# Nanobody variants against methylmalonyl-CoA epimerase

Target, methylmalonyl-CoA epimerase: MKLEHIGIAVKDLAASNELFASLLGRAHYKIEAVESEGVSTSFFMAGESKIELLEASRADSPIAKFIEKRGEGIHHLAFEVEDIEAEMKRLQAEGYRLLNETPKRGADNKLICFLHPKSSNGVLVELCQSIKD

Starting nanobody (numbered sequentially, as is the target): QVQLVESGGGLVQAGGSLRLSCAASGFDDDDYGIRWYRQAPGKEREWVAAIWVFDGSTYYADSVKGRFTISRDNAKNTVYLQMNSLKPEDTAVYYCNVRDIWAVNSEYDYWGQGTQVTVSA

Predicted complex (target, then binder):
């Protein structure tokens, strides 16, 4: 299991793309929308890991509600795994509360699952697995 | 564990009304919302309405604005979808689904079994 990305909720993706491009010394390499969730995501490389900036594209988006309740900032940590179904079973047996019962398709061609923040000191944890053909 | 149970579906003539219920349990906080979706035979599932628990805000698809009202009974942890001025094109299986402020880029697995709504001409 390795840190794959950090997701950061932002109010203005264009402004934050400029901010993080200056901070990291390189521009985002991709923007991807998940229209069903009303979210647009910018992707930056930071060494072996990524920074994902998350903007709400609709007022009903989870990201809009996160920002309303908690402000801009770190939304989640994501860890890459080789077998997401096996990891989900192990973590559930160890008493972690999964937000997903089965892996779901997420951004960046990943299968994903979330652990409830109460299982991890108030930090939202994502498990992700690259989708292989 | 989160559980969602829909009820209140049935057969109704065009112009009539129905109220759907989504009984929701297993939540530790108010960081979630309940969404209604519907799926007609041979079509993709479409979002209908949403309510967020922590602020009570409500949202509607354009196709149902002014006809449908989503609400929540805090004492019973039950979300309602009041459907007025029903049209034959509202015929579908209606599902409730939970969404959390944390669950971006995916949907929760927690879906109810659905309740059938049939609107006859």

All structures and binding effects here were predicted by computer, and none was measured in a lab.

## Across the three CDR loops

Against the starting nanobody, the first parent, the variant with Asp28Trp in CDR1 and Trp102Met in CDR3 was predicted to be the weaker binder. It lost a negative charge and traded an aromatic ring for a flexible chain. Neither design had a reliable pose on the target, so contacts could not explain the drop.

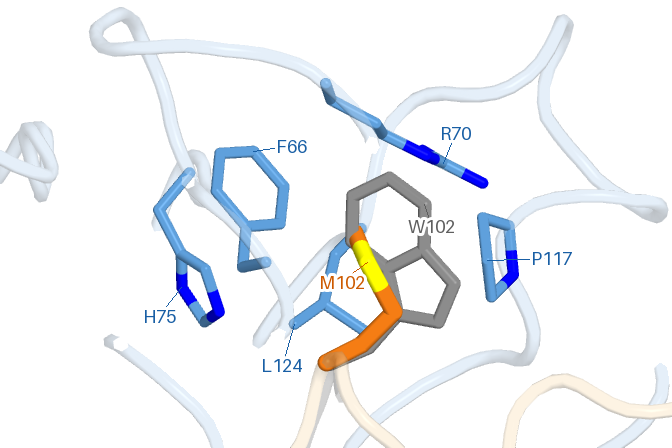
Binder swap Trp102Met with target Phe66, Arg70, His75, Pro117 and Leu124, showing the old side chain in gray, the new one in orange and target residues in blue. Dashes in these pictures mark polar contacts in a single prediction; the description keeps to bonds found in a majority of the models.

The model suggested that Arg35Tyr (CDR1), Trp52Tyr (CDR2), Ala103His and Glu107Trp (both CDR3) left affinity about where it was. Rearranging and adding aromatic rings still produced no dependable pose, and the parent stayed.

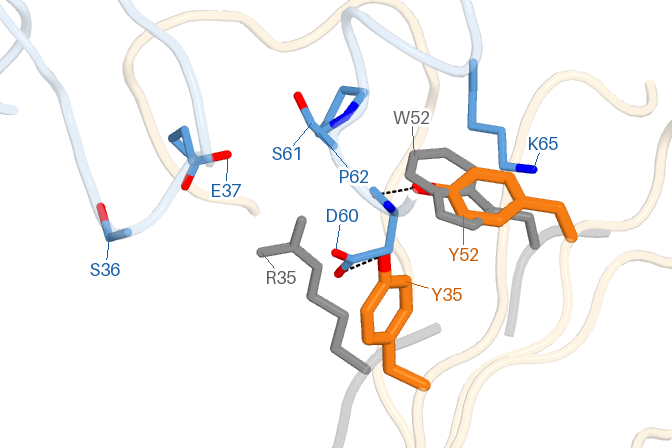
Binder swaps Trp52Tyr and Arg35Tyr with target Glu37, Asp60, Pro62 and Lys65.

With Asp29Phe in CDR1 and Tyr108Phe in CDR3, the complex was predicted to form less readily. Both swaps made the loops more hydrophobic, but the pose remained too uncertain to assign a cause.

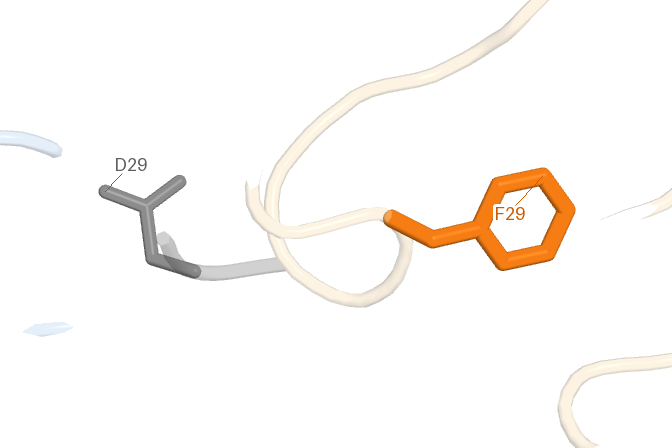
Binder swap Asp29Phe, with the old binder laid onto the new pose and no target residue near enough to draw.

The affinity of the variant with Asp28Tyr and, in CDR3, Ile101Thr was estimated to be lower than the parent's. It gave up a CDR1 acid and some hydrophobic bulk, again with no trustworthy contacts to interpret.

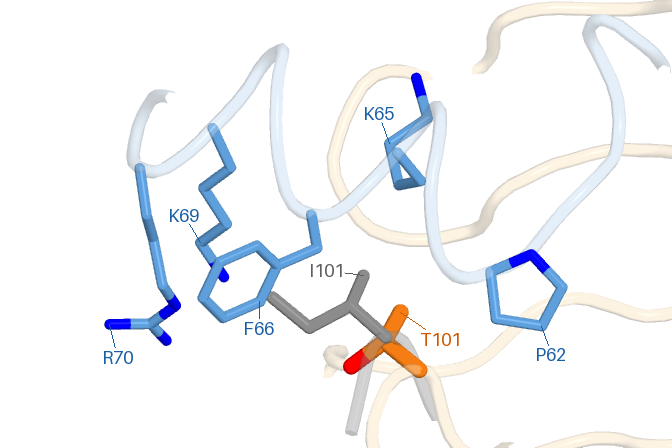
Binder swap Ile101Thr with target Pro62, Lys65, Phe66, Lys69 and Arg70.

The variant with Asp55His in CDR2 and Arg99Lys in CDR3 was expected to bind less tightly than the parent. One swap removed a charge and the other reshaped one, but the pose was unresolved. The starting sequence remained the parent.

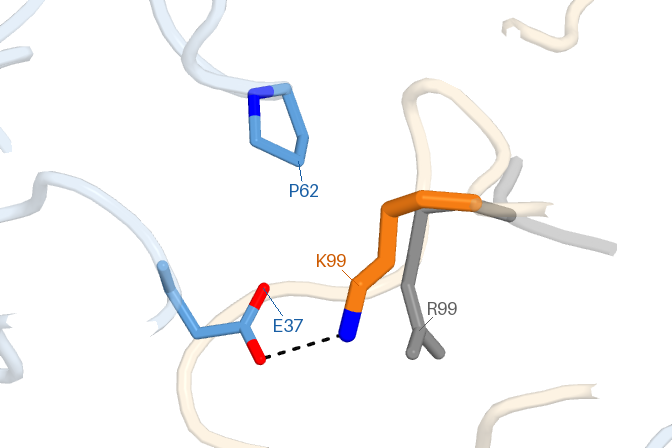
Binder swap Arg99Lys with target Glu37 and Pro62.

Versus the parent, the CDR3 variant Glu107Ala/Tyr108Phe was predicted to be a far stronger binder. A credible pose now appeared, with binder Ala107 against target Phe114 and binder Phe108 against target Leu99, His116 and Pro117. Removing a carboxylate and a hydroxyl plausibly suited this largely nonpolar patch, since polar groups are costly to bury without partners. Tyr108Phe had not been enough alongside Asp29Phe, though neither swap here was tested alone. This variant became the parent.

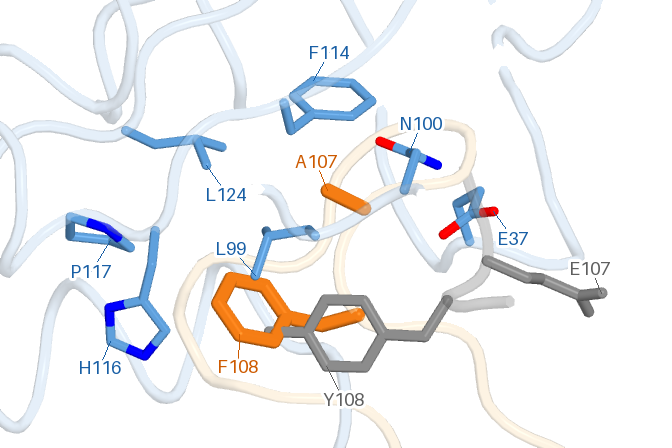
Binder swaps Tyr108Phe and Glu107Ala with target Leu99, Phe114, His116 and Pro117.

## CDR1, CDR2 and the flanks of CDR3

The model suggested that Asp28Trp with Trp52Asp left affinity far lower than before. In the parent, binder Asp28 formed a salt bridge with target Arg97. Binder Trp52 hydrogen-bonded to the backbone of target Asp60 and lay against target Pro62 and Lys65. The variant had no reliable pose, perhaps because tryptophan cannot form the salt bridge and aspartate offers neither the indole's flat face nor its hydrogen-bond donor. Both swaps were dropped.

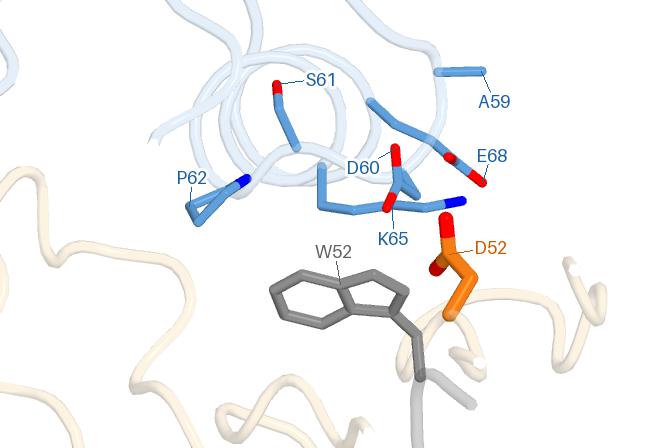
Binder swap Trp52Asp with target Asp60, Pro62 and Lys65, the variant laid onto the earlier design's pose.

With Asp31Thr (CDR1), Asp55Asn and Ser57Asp (CDR2), and Asn105Gly (CDR3), the complex was predicted to form more readily. Binder Asp55 had paired with target Lys65 while sitting close to the like charge of target Glu68. Neutral Asn55 hydrogen-bonded to Glu68 instead. Binder Asp57 took over the salt bridge to Lys65, replacing the serine's hydrogen bond, although it too lay near Glu68.

Binder Thr31 still touched target Lys69 but lost the aspartate's salt bridge. Binder Gly105 only grazed target Glu37, where the asparagine had brushed several residues. The CDR2 rearrangement was a plausible source of the gain, but the swaps were not separated, and all four went into the new parent.

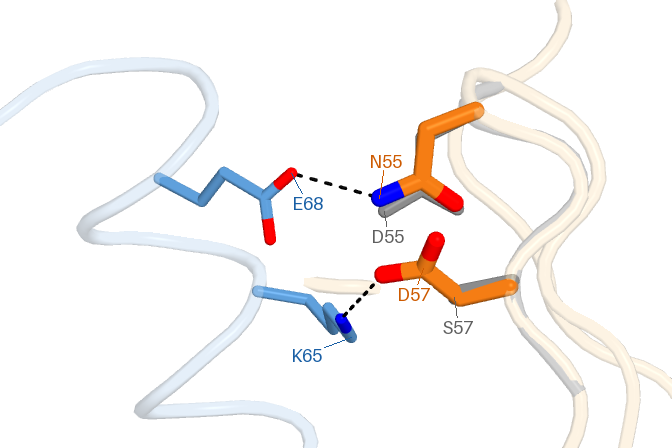
Binder swaps Asp55Asn and Ser57Asp with target Lys65 and Glu68.

The affinity of the CDR3 variant Ile101Glu/Val104Ile/Phe108Pro/Tyr110Arg was estimated to be far below the parent's. Binder Ile101 had nestled against target Lys65, Phe66, Lys69 and Arg70, with a backbone hydrogen bond to target His75. Binder Val104 had contacted target His75, His76 and Phe114, while binder Tyr110 only skimmed target Leu99. The variant lost its defined pose and was discarded. Despite the basic neighbors, position 101 may need a hydrophobic group against their long carbon chains. Proline at 108 also removed the aromatic ring and constrained the backbone.

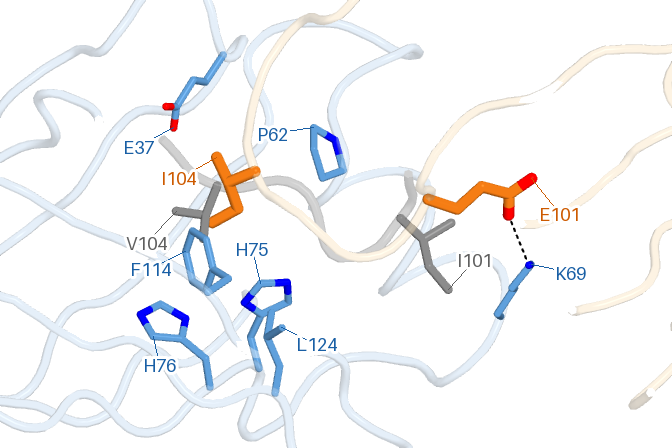
Binder swaps Val104Ile and Ile101Glu with target Lys69, His75, His76 and Phe114.

The variant with Tyr59His in CDR2 and Tyr110Trp in CDR3 was expected to bind about as tightly as the parent. Like the tyrosine, binder His59 rested on target Ala59 and Asp60 and hydrogen-bonded to target Lys65, though it no longer packed against that lysine. Binder Trp110 made no lasting contact. A smaller polar ring apparently did most of the job at 59, and 110 looked peripheral. The parent was kept.

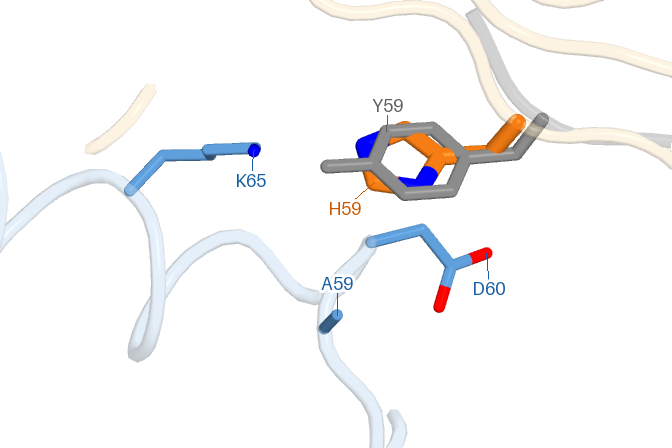
Binder swap Tyr59His with target Ala59, Asp60 and Lys65.

## The body of CDR3 and its neighbors

Versus the parent, Val104Ile/Ala107Glu was predicted to be the weaker binder. Binder Ile104 kept target His76 and Phe114 but exchanged target His75 for Ile63. Binder Glu107 still reached Phe114. Elsewhere, binder Phe108 lost target His116 and Pro117, and binder Trp102 lost target Gly122. The extra bulk or the restored charge may have nudged the loop off its patch, and neither swap was kept.

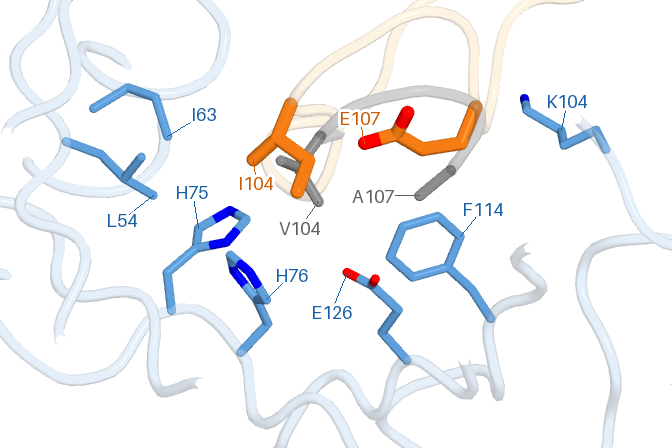
Binder swaps Val104Ile and Ala107Glu with target Ile63, His75, His76 and Phe114.

The model suggested that Asp57Arg, Ile101Met, Trp102Asn and Val104His left affinity far lower than before, and the variant was set aside. No dependable pose survived. Binder Trp102 had spanned target Phe66, Arg70, His75, Pro117, Gly122 and Leu124, a surface that a small polar asparagine could hardly cover. Arginine at binder 57 also reversed the charge that had paired with target Lys65. The swaps at 101 and 104 altered packing residues too, so no single cause could be identified.

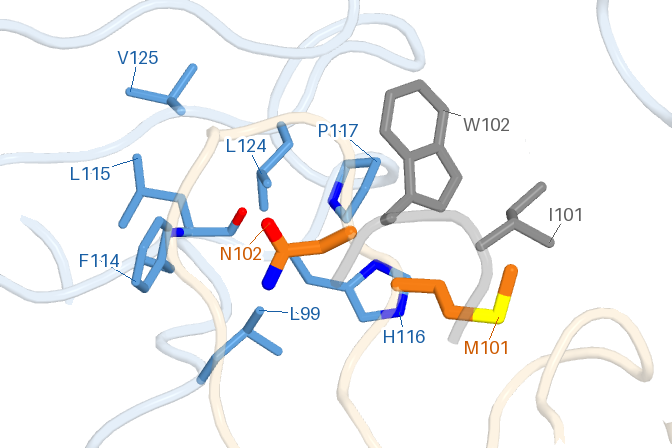
Binder swaps Trp102Asn and Ile101Met with target Leu99, Phe114, Pro117 and Leu124, the variant laid onto the earlier design's pose.

With Asp100Glu and Ser106Gly in CDR3, the complex was predicted to form far less readily. Binder position 100 only grazed target Pro62 with either acid. Binder Gly106 gave up the serine's packing on target Lys104 and made a backbone hydrogen bond to target Glu37. Binder Ile101 lost target Arg70, and binder Trp102 lost target Gly122. These modest changes did not fully explain so large a drop, although a second glycine beside binder Gly105 may have loosened the loop. The parent stayed.

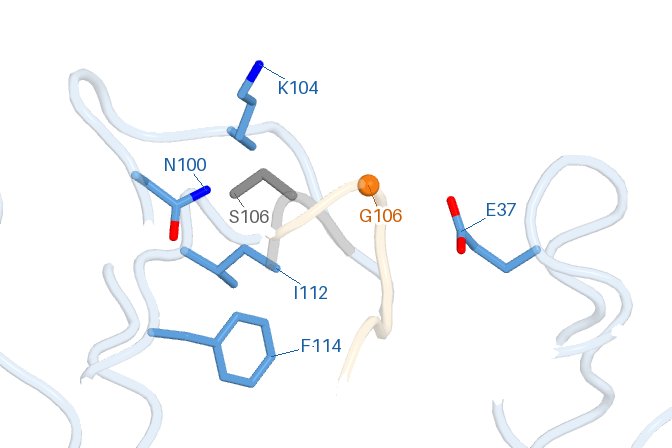
Binder swap Ser106Gly with target Glu37, Asn100 and Lys104.

The affinity of the Val104Thr/Ser106Asn/Ala107Val/Phe108Ile variant was estimated to be far below the parent's. All four original side chains had packed on the target, and the variant had no reliable pose. Added polarity at 104, crowding at 106 or 107, and the missing ring at 108 were all possible causes. None of these swaps was carried forward.

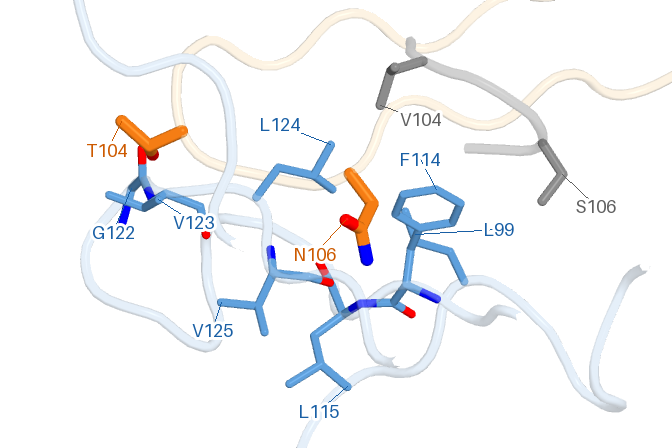
Binder swaps Val104Thr and Ser106Asn with target Leu99, Phe114 and Leu124, the variant laid onto the earlier design's pose.

The variant with Ile34Val in CDR1 and Val104Leu in CDR3 was expected to bind more tightly than the parent. Binder position 34 had no lasting target contact either way. Binder Leu104 kept target His75 but lost His76 and Phe114, while binder Ser106 gained hydrogen bonds to target Asn100. Binder Thr31 lost target Lys69, and binder Ile101 lost its backbone bond to His75.

The contacts did not clearly account for the gain. Leucine branches farther from the backbone than valine, isoleucine or threonine and may have let the loop settle differently, but position 34 could also have contributed. Both swaps entered the new parent.

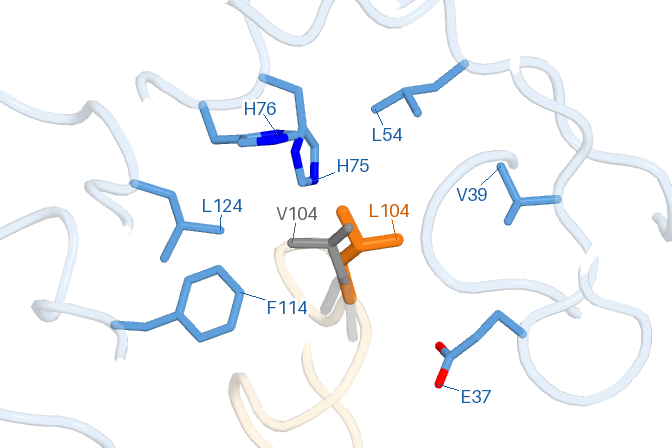
Binder swap Val104Leu with target His75, His76 and Phe114.

Versus the parent, the CDR3 variant Trp102His/Ala103Trp was predicted to be a far weaker binder. Binder His102 kept target Phe66, Pro117 and Leu124 and hydrogen-bonded to target Arg70, but lost His75 and Gly122. Binder Ala103 had touched target Pro62, whereas Trp103 lay against target Leu99. Binder Gly105 and Ser106 lost backbone bonds to target Glu37 and Asn100, respectively. New contacts, including binder Gly26 with target Arg97, apparently did not compensate. Moving the large ring one position along probably disturbed the loop's fit, and the parent was retained.

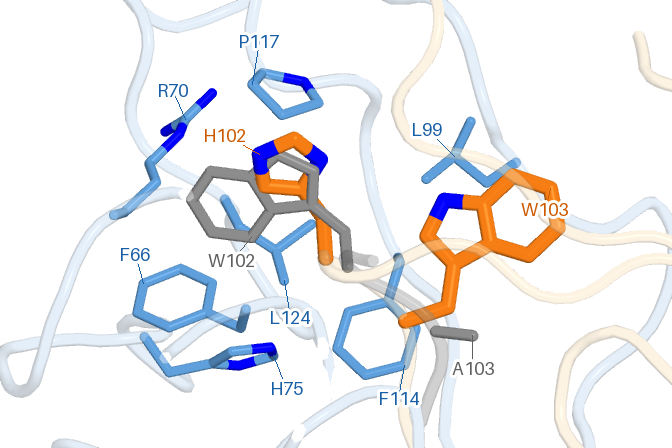
Binder swaps Trp102His and Ala103Trp with target Phe66, Arg70, His75, Leu99 and Pro117.

The model suggested that Gly105Asp with Ala107Glu left affinity far lower than before. Binder Asp105 lost the glycine's backbone hydrogen bond to target Glu37 and pressed against that residue, placing acid beside acid. Binder Glu107 left target Phe114 and only brushed target Lys104 and Arg105. Binder Ile101 lost target Lys69 and Arg70, despite regaining its backbone bond to target His75. This stretch probably favored small, uncharged residues, and both swaps were rejected.

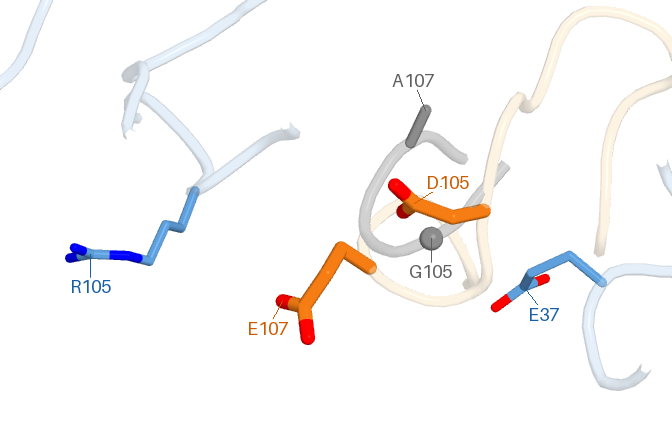
Binder swaps Ala107Glu and Gly105Asp with target Glu37 and Arg105, the old binder laid onto the new pose.

## The whole interface

The best design carried Asp31Thr, Ile34Val, Asp55Asn, Ser57Asp, Val104Leu, Asn105Gly, Glu107Ala and Tyr108Phe. It was predicted to bind far better than the start, with a confidently modelled interface.

Final nanobody: QVQLVESGGGLVQAGGSLRLSCAASGFDDDTYGVRWYRQAPGKEREWVAAIWVFNGDTYYADSVKGRFTISRDNAKNTVYLQMNSLKPEDTAVYYCNVRDIWALGSAFDYWGQGTQVTVSA

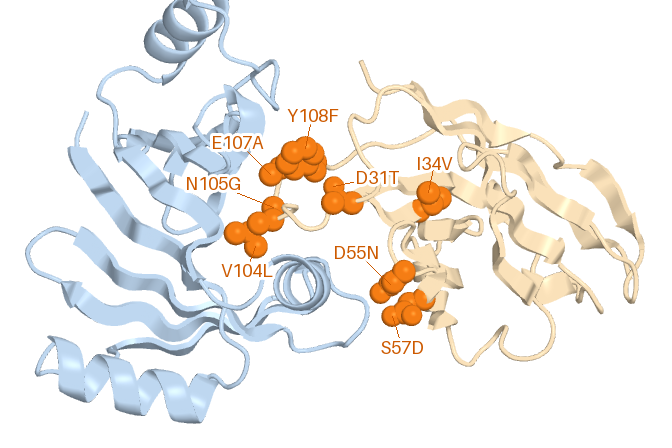
The final complex, with the target in pale blue, the binder in pale orange and side chains that differ from the start as orange spheres.

Every variant combined swaps, so preferences at single positions were inferred. The predictions favored a hydrophobic CDR3 core. Binder Ile101 lay on the target helix bearing Lys65, Phe66 and Lys69, binder Trp102 covered the surface around target Phe66, His75, Pro117 and Leu124, and binder Phe108 met target Leu99, His116 and Pro117. Between them, the favored binder residues were a small Ala103, an aliphatic Leu104, Gly105 beside target Glu37, a hydrogen-bonding Ser106 at target Asn100, and Ala107 on target Phe114.

Around that core, the predictions favored complementary charges. Binder Asp28 paired with target Arg97 and Lys118, binder Asp29 with Lys118, binder Asp57 with target Lys65, and binder Arg99 with target Glu37. Binder Trp52, Phe54 and Tyr59 supplied aromatic faces around target Lys65, and neutral binder Asn55 hydrogen-bonded to target Glu68.

The predictions argued against removing the CDR1 acids at 28 and 29, putting small residues in place of the rings at binder 52, 102 or 108, adding bulk at 103, and placing acids at 101, 105 or 107.